Q: The target is an octopus protein, universal stress protein in QAH/OAS sulfhydrylase 3'region isoform X1.

Target sequence: MAQERTIVIAVDGSSDSEYAFNWTIENILKENDYLICAHCPEPMPLTTGDPVTISNQFKVIEDGVQHLIAKFAEILKKKSIKGKVLRLTGKPKEAIIAASKEEKANMIVTGTRGLGIVGRTILGSVSDYVAHNAQIPVVIVRKE

Starting minibinder: EFEIYDPKQLRKYLRSLLDEIIEYMKKRGGSKEEILDLIKEILSIIKNPRVAKEVLKEFEKIIQ

Backbone model:
């Protein structure tokens, strides 16, 4: 099966990210496009705590990541959208650009702002960085 | 076919995280046994048993 375009969309658990995802499916995505939902969780802080606290923090983060991955994977399956959900590592803004290059993406889609697993936004920093540094078309989807 | 997870990215993340945990535990005076127990507990949470087992073997060698 030949791919027409590969579109990378940065996703997290926020309503902004979910809006951007739905908007992309409705307004950008074509029948033969390949959609990559890329999620880059924030690094786990190791600044305080005993071993039990560290393992509990990791479990909370990992459960959140797995839940998010499963959510988007199910949506792609239900809508018969060709694609995958990709978990990235490192700094989210750099990781999204790197993934788009590795996957030979034709376009990057981001929302404006979202919340991470620990209440931190990754899309405000990601959208700004991607808009300035990506060498392919970037679509920034505002929720309003 | 549908790919949900990237084992290469997971291995990379786990190696980086576990290196930081080892450094942190050594600074607070943690024993080899305490460090290994924490690593095993973290890896038991991973839903990819092949990657978890692979990374555990790697770090057992490092800690010994």
């Amino acid at each position: 099966m030949a791919q027409e375009r590969t579109i990378v969309i940065a996703v997290d658990g926020s309503s902004d990210s979910e809006y951007a995802f739905n908007w992309t499916i409705e307004n950008i995505l074509k029948e033969n496009d390949y959609l990559i939902c890329a999620h880059c969780p924030e690094p786990m802080p190791l600044t305080t705590g005993d071993p039990v606290t560290i393992s509990n923090q990791f479990k909370v983060i990992e459960d959140g990541v797995q839940h998010l991955i499963a959510k988007f994977a199910e949506i792609l399956k239900k809508k018969s959208i060709k694609g995958k959900v990709l978990r990235l590592t490192g700094k989210p803004k750099e990781a999204i650009i790197a993934a788009s290059k590795e996957e030979k993406a034709n376009m990057i889609v981001t929302g404006t702002r979202g919340l991470g697993i620990v209440g931190r936004t990754i899309l405000g920093s990601v959208s700004d960085y991607v808009a300035h540094n990506a060498q392919i078309p970037v679509v920034i989807v505002r929720k309003e | 076919e549908f790919e949900i997870y990237d084992p290469k990215q997971l291995r990379k993340y786990l190696r980086s995280l576990l290196d930081e945990i080892i450094e942190y535990m050594k600074k607070r005076g943690g024993s080899k046994e305490e460090i290994l127990d924490l690593i095993k507990e973290i890896l038991s949470i991973i839903k990819n048993p092949r990657v978890a087992k692979e990374v555990l073997k790697e770090f057992e060698k490092i800690i010994q």

A: All structures and binding effects discussed here are computed, not measured.

Q: The first candidate carries E20I, in the binder's first helix. How does it fare?

A: It ranks worse than the starting design, which remains the current lead. Binder E20 only grazes target L46, and isoleucine settles against it, while binder I4 loses target A73. Pairing two hydrophobic side chains looks sensible, but here it brings no net benefit.

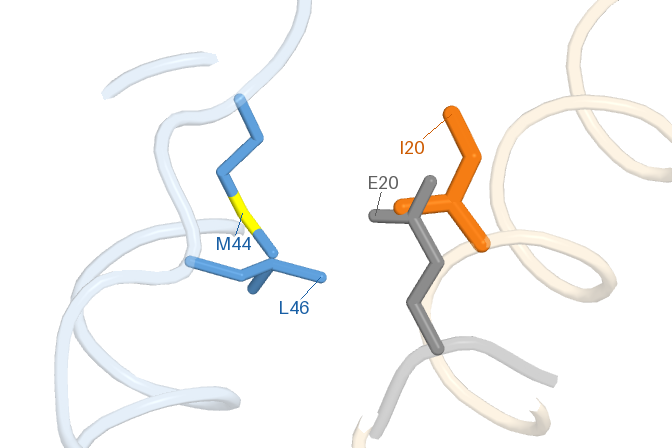
E20I near target M44 and L46, with the old side chain gray, the new one orange and target residues blue. Throughout, dashed lines are the polar contacts of just the one model drawn; a bond that most other predictions lack is treated as absent in the text.

Q: What about Y13D, in the same helix?

A: Predicted binding is far weaker. Binder Y13 lies against target F58, R87 and T89, whereas the aspartate candidate has no reliable placement on the target. A short, charged side chain probably cannot replace the ring's broad surface, even with an arginine nearby.

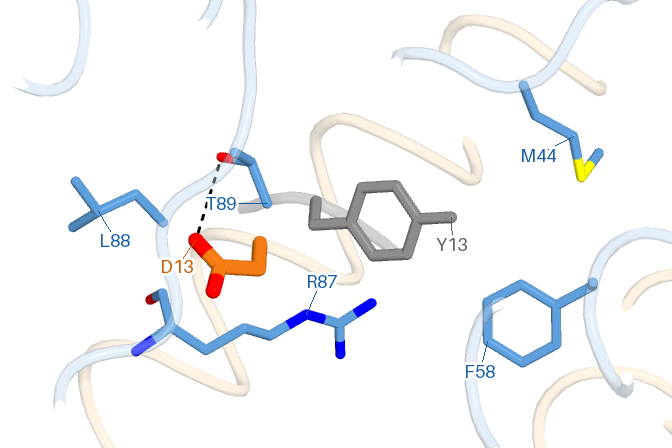
Y13D with target M44, F58, R87, L88 and T89.

Q: And I45W, in the second helix?

A: This mutation is predicted to be deleterious. Binder I45 rests on target F58, K59 and E62; tryptophan keeps F58 and K59 but loses E62. Elsewhere, binder Y5 gains target Q66 and binder I4 loses target A73. The compact isoleucine seems to fit this helical surface better.

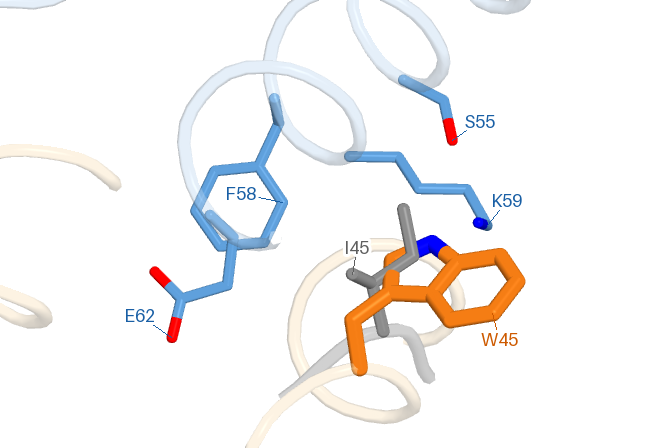
I45W with target S55, F58, K59 and E62.

Q: What does Y13W do?

A: Predicted binding is stronger, and this candidate becomes the current lead. Tryptophan meets the same target residues as tyrosine: F58, R87 and T89. Its larger ring system may cover them more fully, enough to outweigh the contacts that binder I4, D6 and L17 lose with target A73, L86 and M44, respectively.

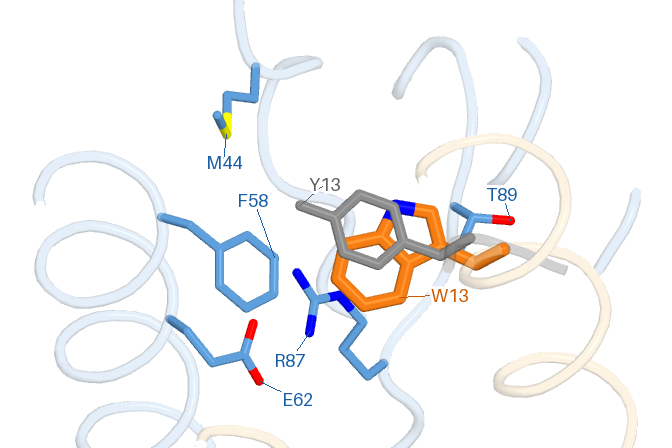
Y13W with target M44, F58, E62, R87 and T89.

Q: How does W13H compare with that?

A: It ranks worse, so W13 stays. Histidine holds on to target T89 but gives up F58 and R87, and binder Q9, Y24 and R28 also lose contacts. Taken together, the substitutions here suggest that spanning this site takes a large, mostly nonpolar ring.

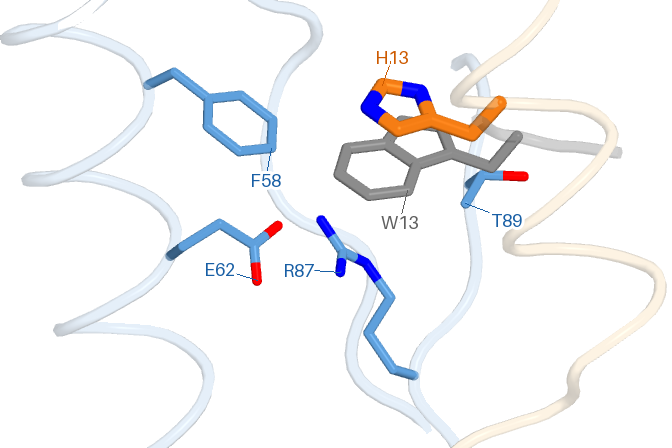
W13H with target F58, E62, R87 and T89.

Q: Next is K47L, in the loop after the second helix. What happens?

A: It is predicted to destabilize the complex severely. Binder K47 lies against target Q66, and with leucine no dependable binding arrangement emerges. Lysine's flexible, charged side chain may suit this polar neighbor, though that contact alone hardly explains so large an effect.

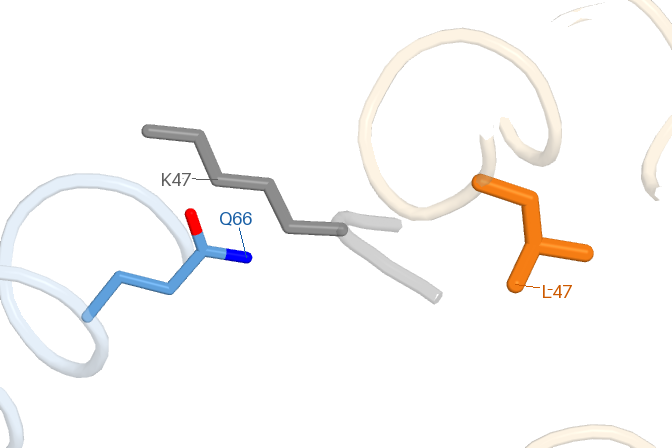
K47L beside target Q66, with the variant overlaid on the earlier design's pose.

Q: And I46N, next door?

A: The predicted effect is strongly negative. Binder I46 sits against target F58, and the asparagine candidate cannot be placed with confidence. A polar amide is probably a poor partner for the phenyl ring that isoleucine helps to bury.

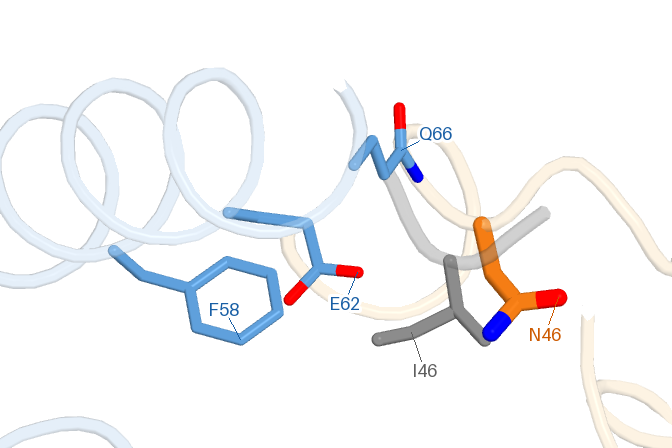
I46N with target F58, E62 and Q66.

Q: What comes of E1Q, at the N-terminus?

A: It is predicted to be neutral, and the current lead keeps E1. The glutamate only brushes target G83, and glutamine finds no lasting partner. Binder W13 loses target R87, but overall the charge at this tip appears to matter little.

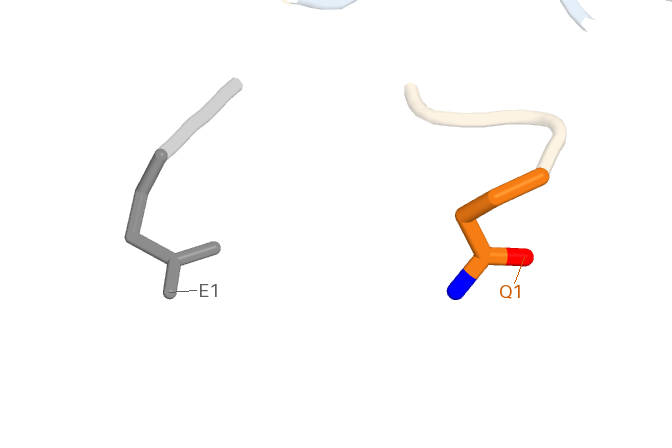
E1Q, with the old binder overlaid on the new pose and no target residue near enough to draw.

Q: What about Q9E, early in the first helix?

A: Predicted binding is about the same, so Q9 is retained. Binder Q9 leans on target L88, whereas glutamate just skims T89. Binder Y5 gains a hydrogen bond to target R87 while binder E3 loses target K84, changes that may offset each other.

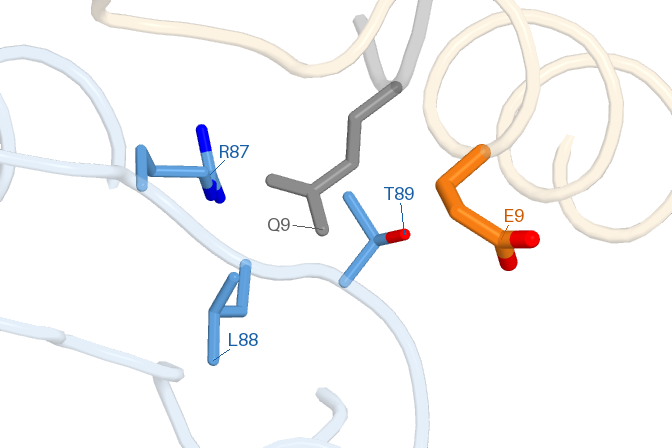
Q9E with target R87, L88 and T89.

Q: How does E41L do, in the second helix?

A: Predicted binding is weaker. Both side chains touch target S55, but binder Q9 loses target L88 and binder R28 loses target D50. A small, polar serine presumably offers leucine little hydrophobic surface in return for removing the charge.

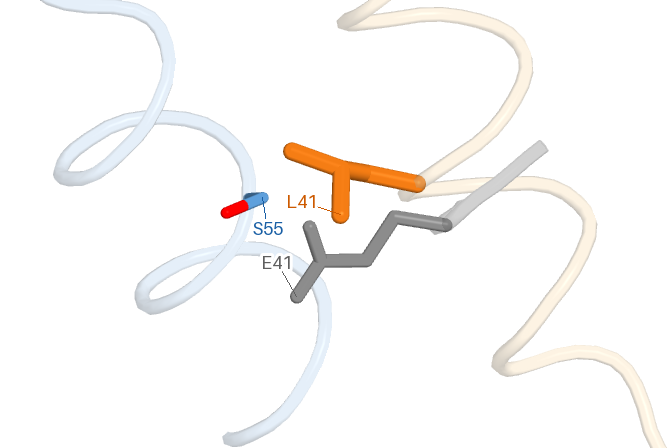
E41L beside target S55.

Q: And I4Y, in the N-terminal loop?

A: It is predicted to stabilize the complex, and it joins W13 in the current lead. Binder I4 rests on target I69; tyrosine instead reaches target R87 and T89 and hydrogen-bonds to E62. A ring tipped with a hydroxyl plausibly suits this partly polar site.

Its neighbors rearrange too. Binder F2 trades target A73 for Q66 and R87, binder Y5 gains target L86 but loses its hydrogen bond to E62, and binder E3 leaves target K84.

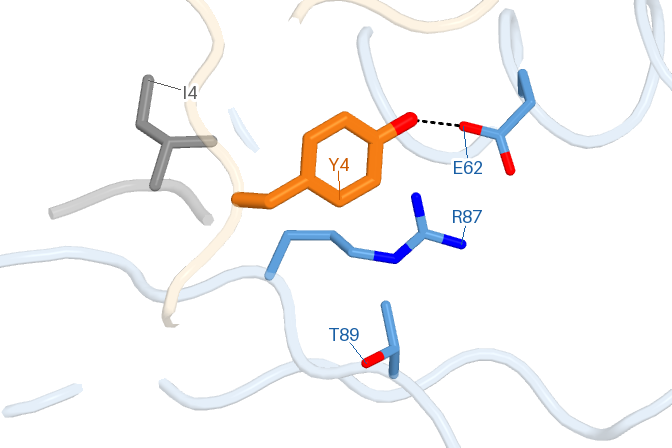
I4Y with target E62, R87 and T89, the old binder overlaid on the new pose.

Q: What is the effect of E3D?

A: The predicted effect is negative. Binder E3 has only a glancing contact with target R87, and the shorter aspartate has no consistent one. Binder F2 and Y4 lose R87 as binder Y5 and W13 pick it up, so the cost may come indirectly, from a rearranged loop.

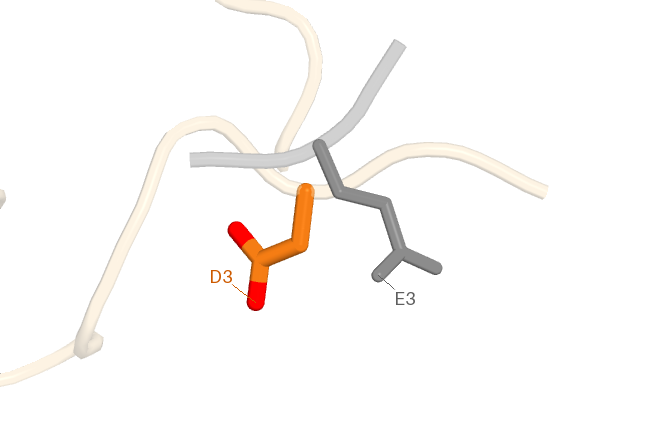
E3D, with the old binder overlaid on the new pose and no target residue within drawing range.

Q: Back in the first helix, what about I21S?

A: It ranks far worse. Binder I21 only lightly touches target L46 and I54, yet the serine candidate has no trustworthy docked position. Such light contacts do not explain the loss well; isoleucine may also support the binder's own hydrophobic core.

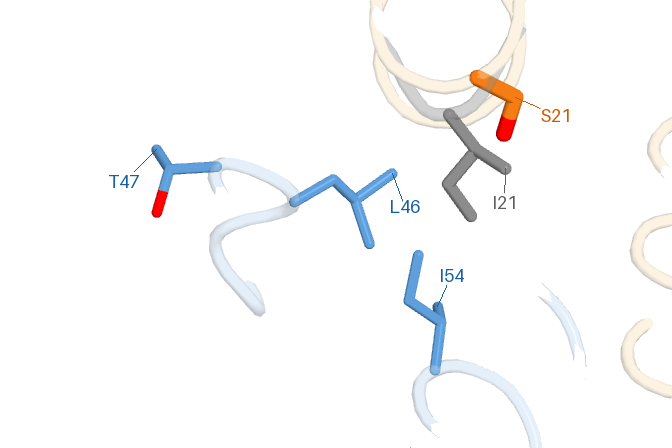
I21S with target L46, T47 and I54.

Q: How does E41P turn out?

A: It is predicted to be highly deleterious. Binder E41 touches target S55, while proline leaves the complex without a well-defined arrangement. Proline lacks the backbone hydrogen that helical bonding needs, so it probably distorts the second helix, a problem leucine would not pose.

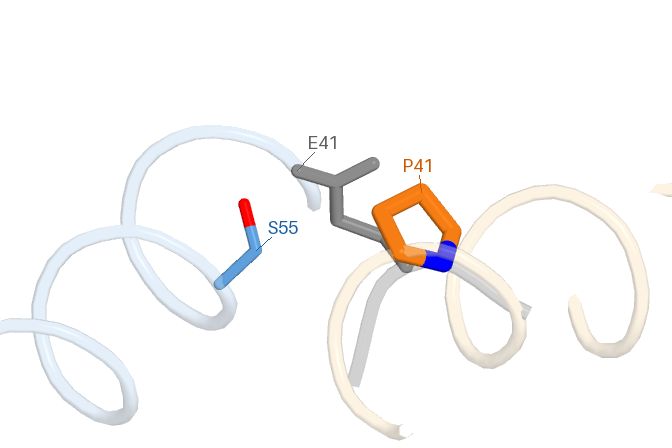
E41P beside target S55, with the variant overlaid on the earlier design's pose.

Q: What about Y4M?

A: Predicted binding is weaker, and Y4 stays. Methionine abandons target E62, R87 and T89 for I69 and A70, and the binder repositions, with its F2 and Y5 losing contacts. Like isoleucine, methionine lacks the ring and hydroxyl that seem to help here.

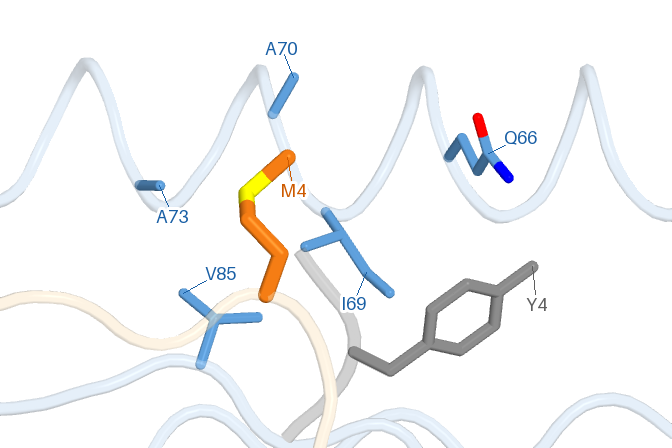
Y4M with target Q66, I69, A70, A73 and V85, the old binder overlaid on the new pose.

Q: And M25W, late in the first helix?

A: This candidate ranks much worse. Binder M25 rests against target P51, but tryptophan keeps no regular contact. The binder moves, and its Y4 gains target Q66, I69 and a backbone hydrogen bond with R87, while its F2 loses those residues. The rigid ring may be too bulky where methionine can adapt.

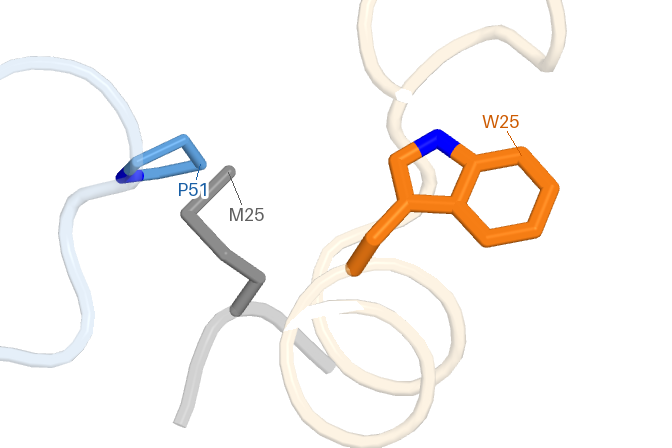
M25W beside target P51.

Q: What does I42V do, in the second helix?

A: It is predicted to destabilize the complex. Both residues contact target F58, and no other contact changes. Valine is one carbon smaller, so it probably fits less snugly against the ring.

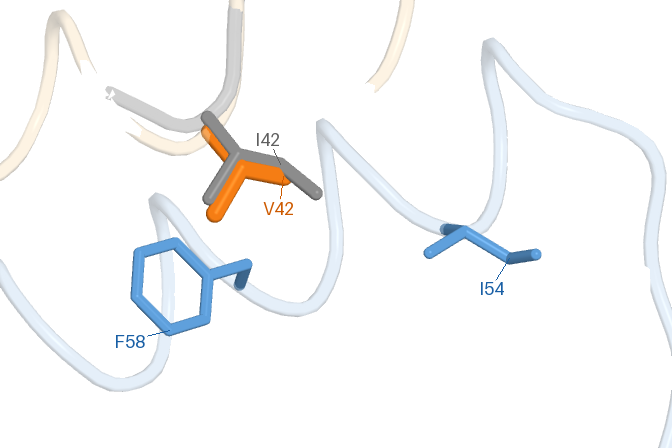
I42V with target I54 and F58.

Q: And L38F, a turn earlier?

A: Predicted binding is much weaker. Binder L38 nestles among target P51, I54 and S55; phenylalanine loses I54 and the binder sits differently. Binder E20 gains target L46 and binder E41 hydrogen-bonds to target S55, but binder Y4 loses its bond to target E62. The ring is probably too large for this spot.

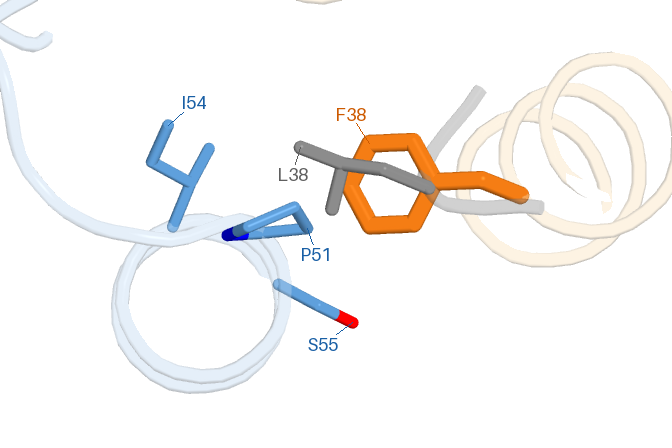
L38F with target P51, I54 and S55.

Q: What happens with Y5E, in the N-terminal loop?

A: The predicted effect is strongly positive, and this becomes the current lead. Binder Y5 contacts target L86, L88, A99, E102 and E103, with a hydrogen bond to E103 and a backbone one to R87. Glutamate instead lies against target I69 and R87, forming a salt bridge with the arginine.

The binding arrangement changes as well. Binder Y4 now meets target A73 and L76 and hydrogen-bonds backbone to backbone with V85, while binder F2 loses target Q66, I69 and R87. The charge pairing and the reseated loop may both contribute.

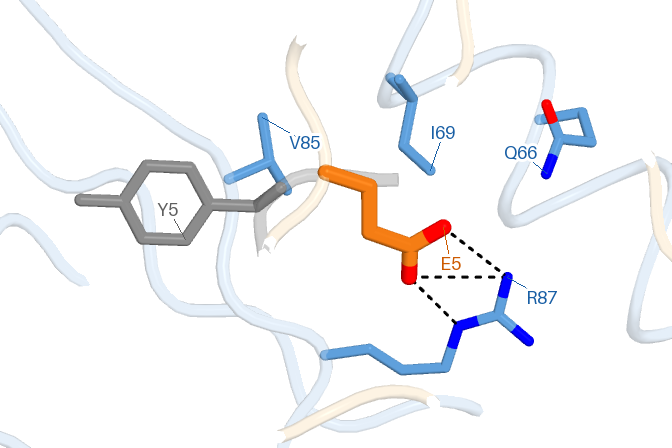
Y5E with target Q66, I69, V85 and R87, the old binder overlaid on the new pose.

Q: Which design is best overall?

A: That last candidate, which combines I4Y, Y5E and Y13W. It ranks far better than the start, and its interface is predicted with confidence.

Final sequence: EFEYEDPKQLRKWLRSLLDEIIEYMKKRGGSKEEILDLIKEILSIIKNPRVAKEVLKEFEKIIQ

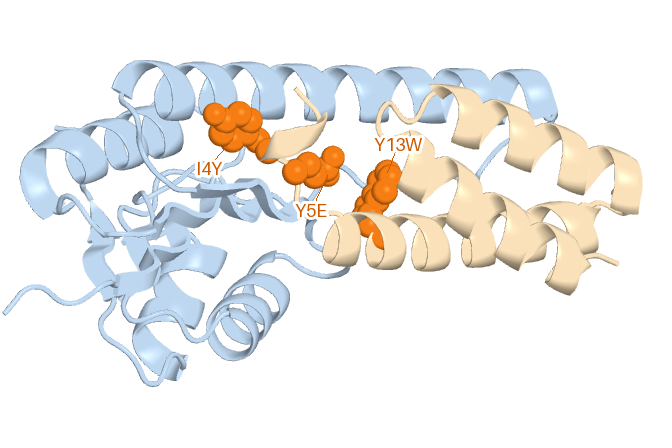
The final complex, with the target pale blue, the binder pale orange and side chains that differ from the start as orange spheres.

Q: What does this target want from a binder?

A: The predictions favor a closely fitted hydrophobic surface around target F58, formed by binder W13, L17, I42, I45 and I46. Position 13 does best with a large aromatic side chain, which also reaches target P41, R87 and T89. Isoleucine is preferred to the alternatives tried at 42, 45 and 46.

Nearby, binder I21, Y24, M25 and L38 cover the target's L46, P51 and I54 region, with Y24 hydrogen-bonding to the backbone of target G49. Medium-sized hydrophobic side chains are favored at 21, 25 and 38, and the charged E41 and K47 are worth keeping beside target S55 and Q66.

Along the target's strand, the predictions favor tyrosine at binder position 4 and glutamate at 5, paired with target R87. In the final model, binder Y4 and D6 make backbone hydrogen bonds with target V85, D6 pairs with target K84, and binder K8 pairs with target E102.

The predictions disfavor small polar residues at binder positions 13, 21 and 46, bulky rings at 25, 38 and 45, proline within the second helix, and hydrophobic replacements for the charged residues at 20, 41 and 47.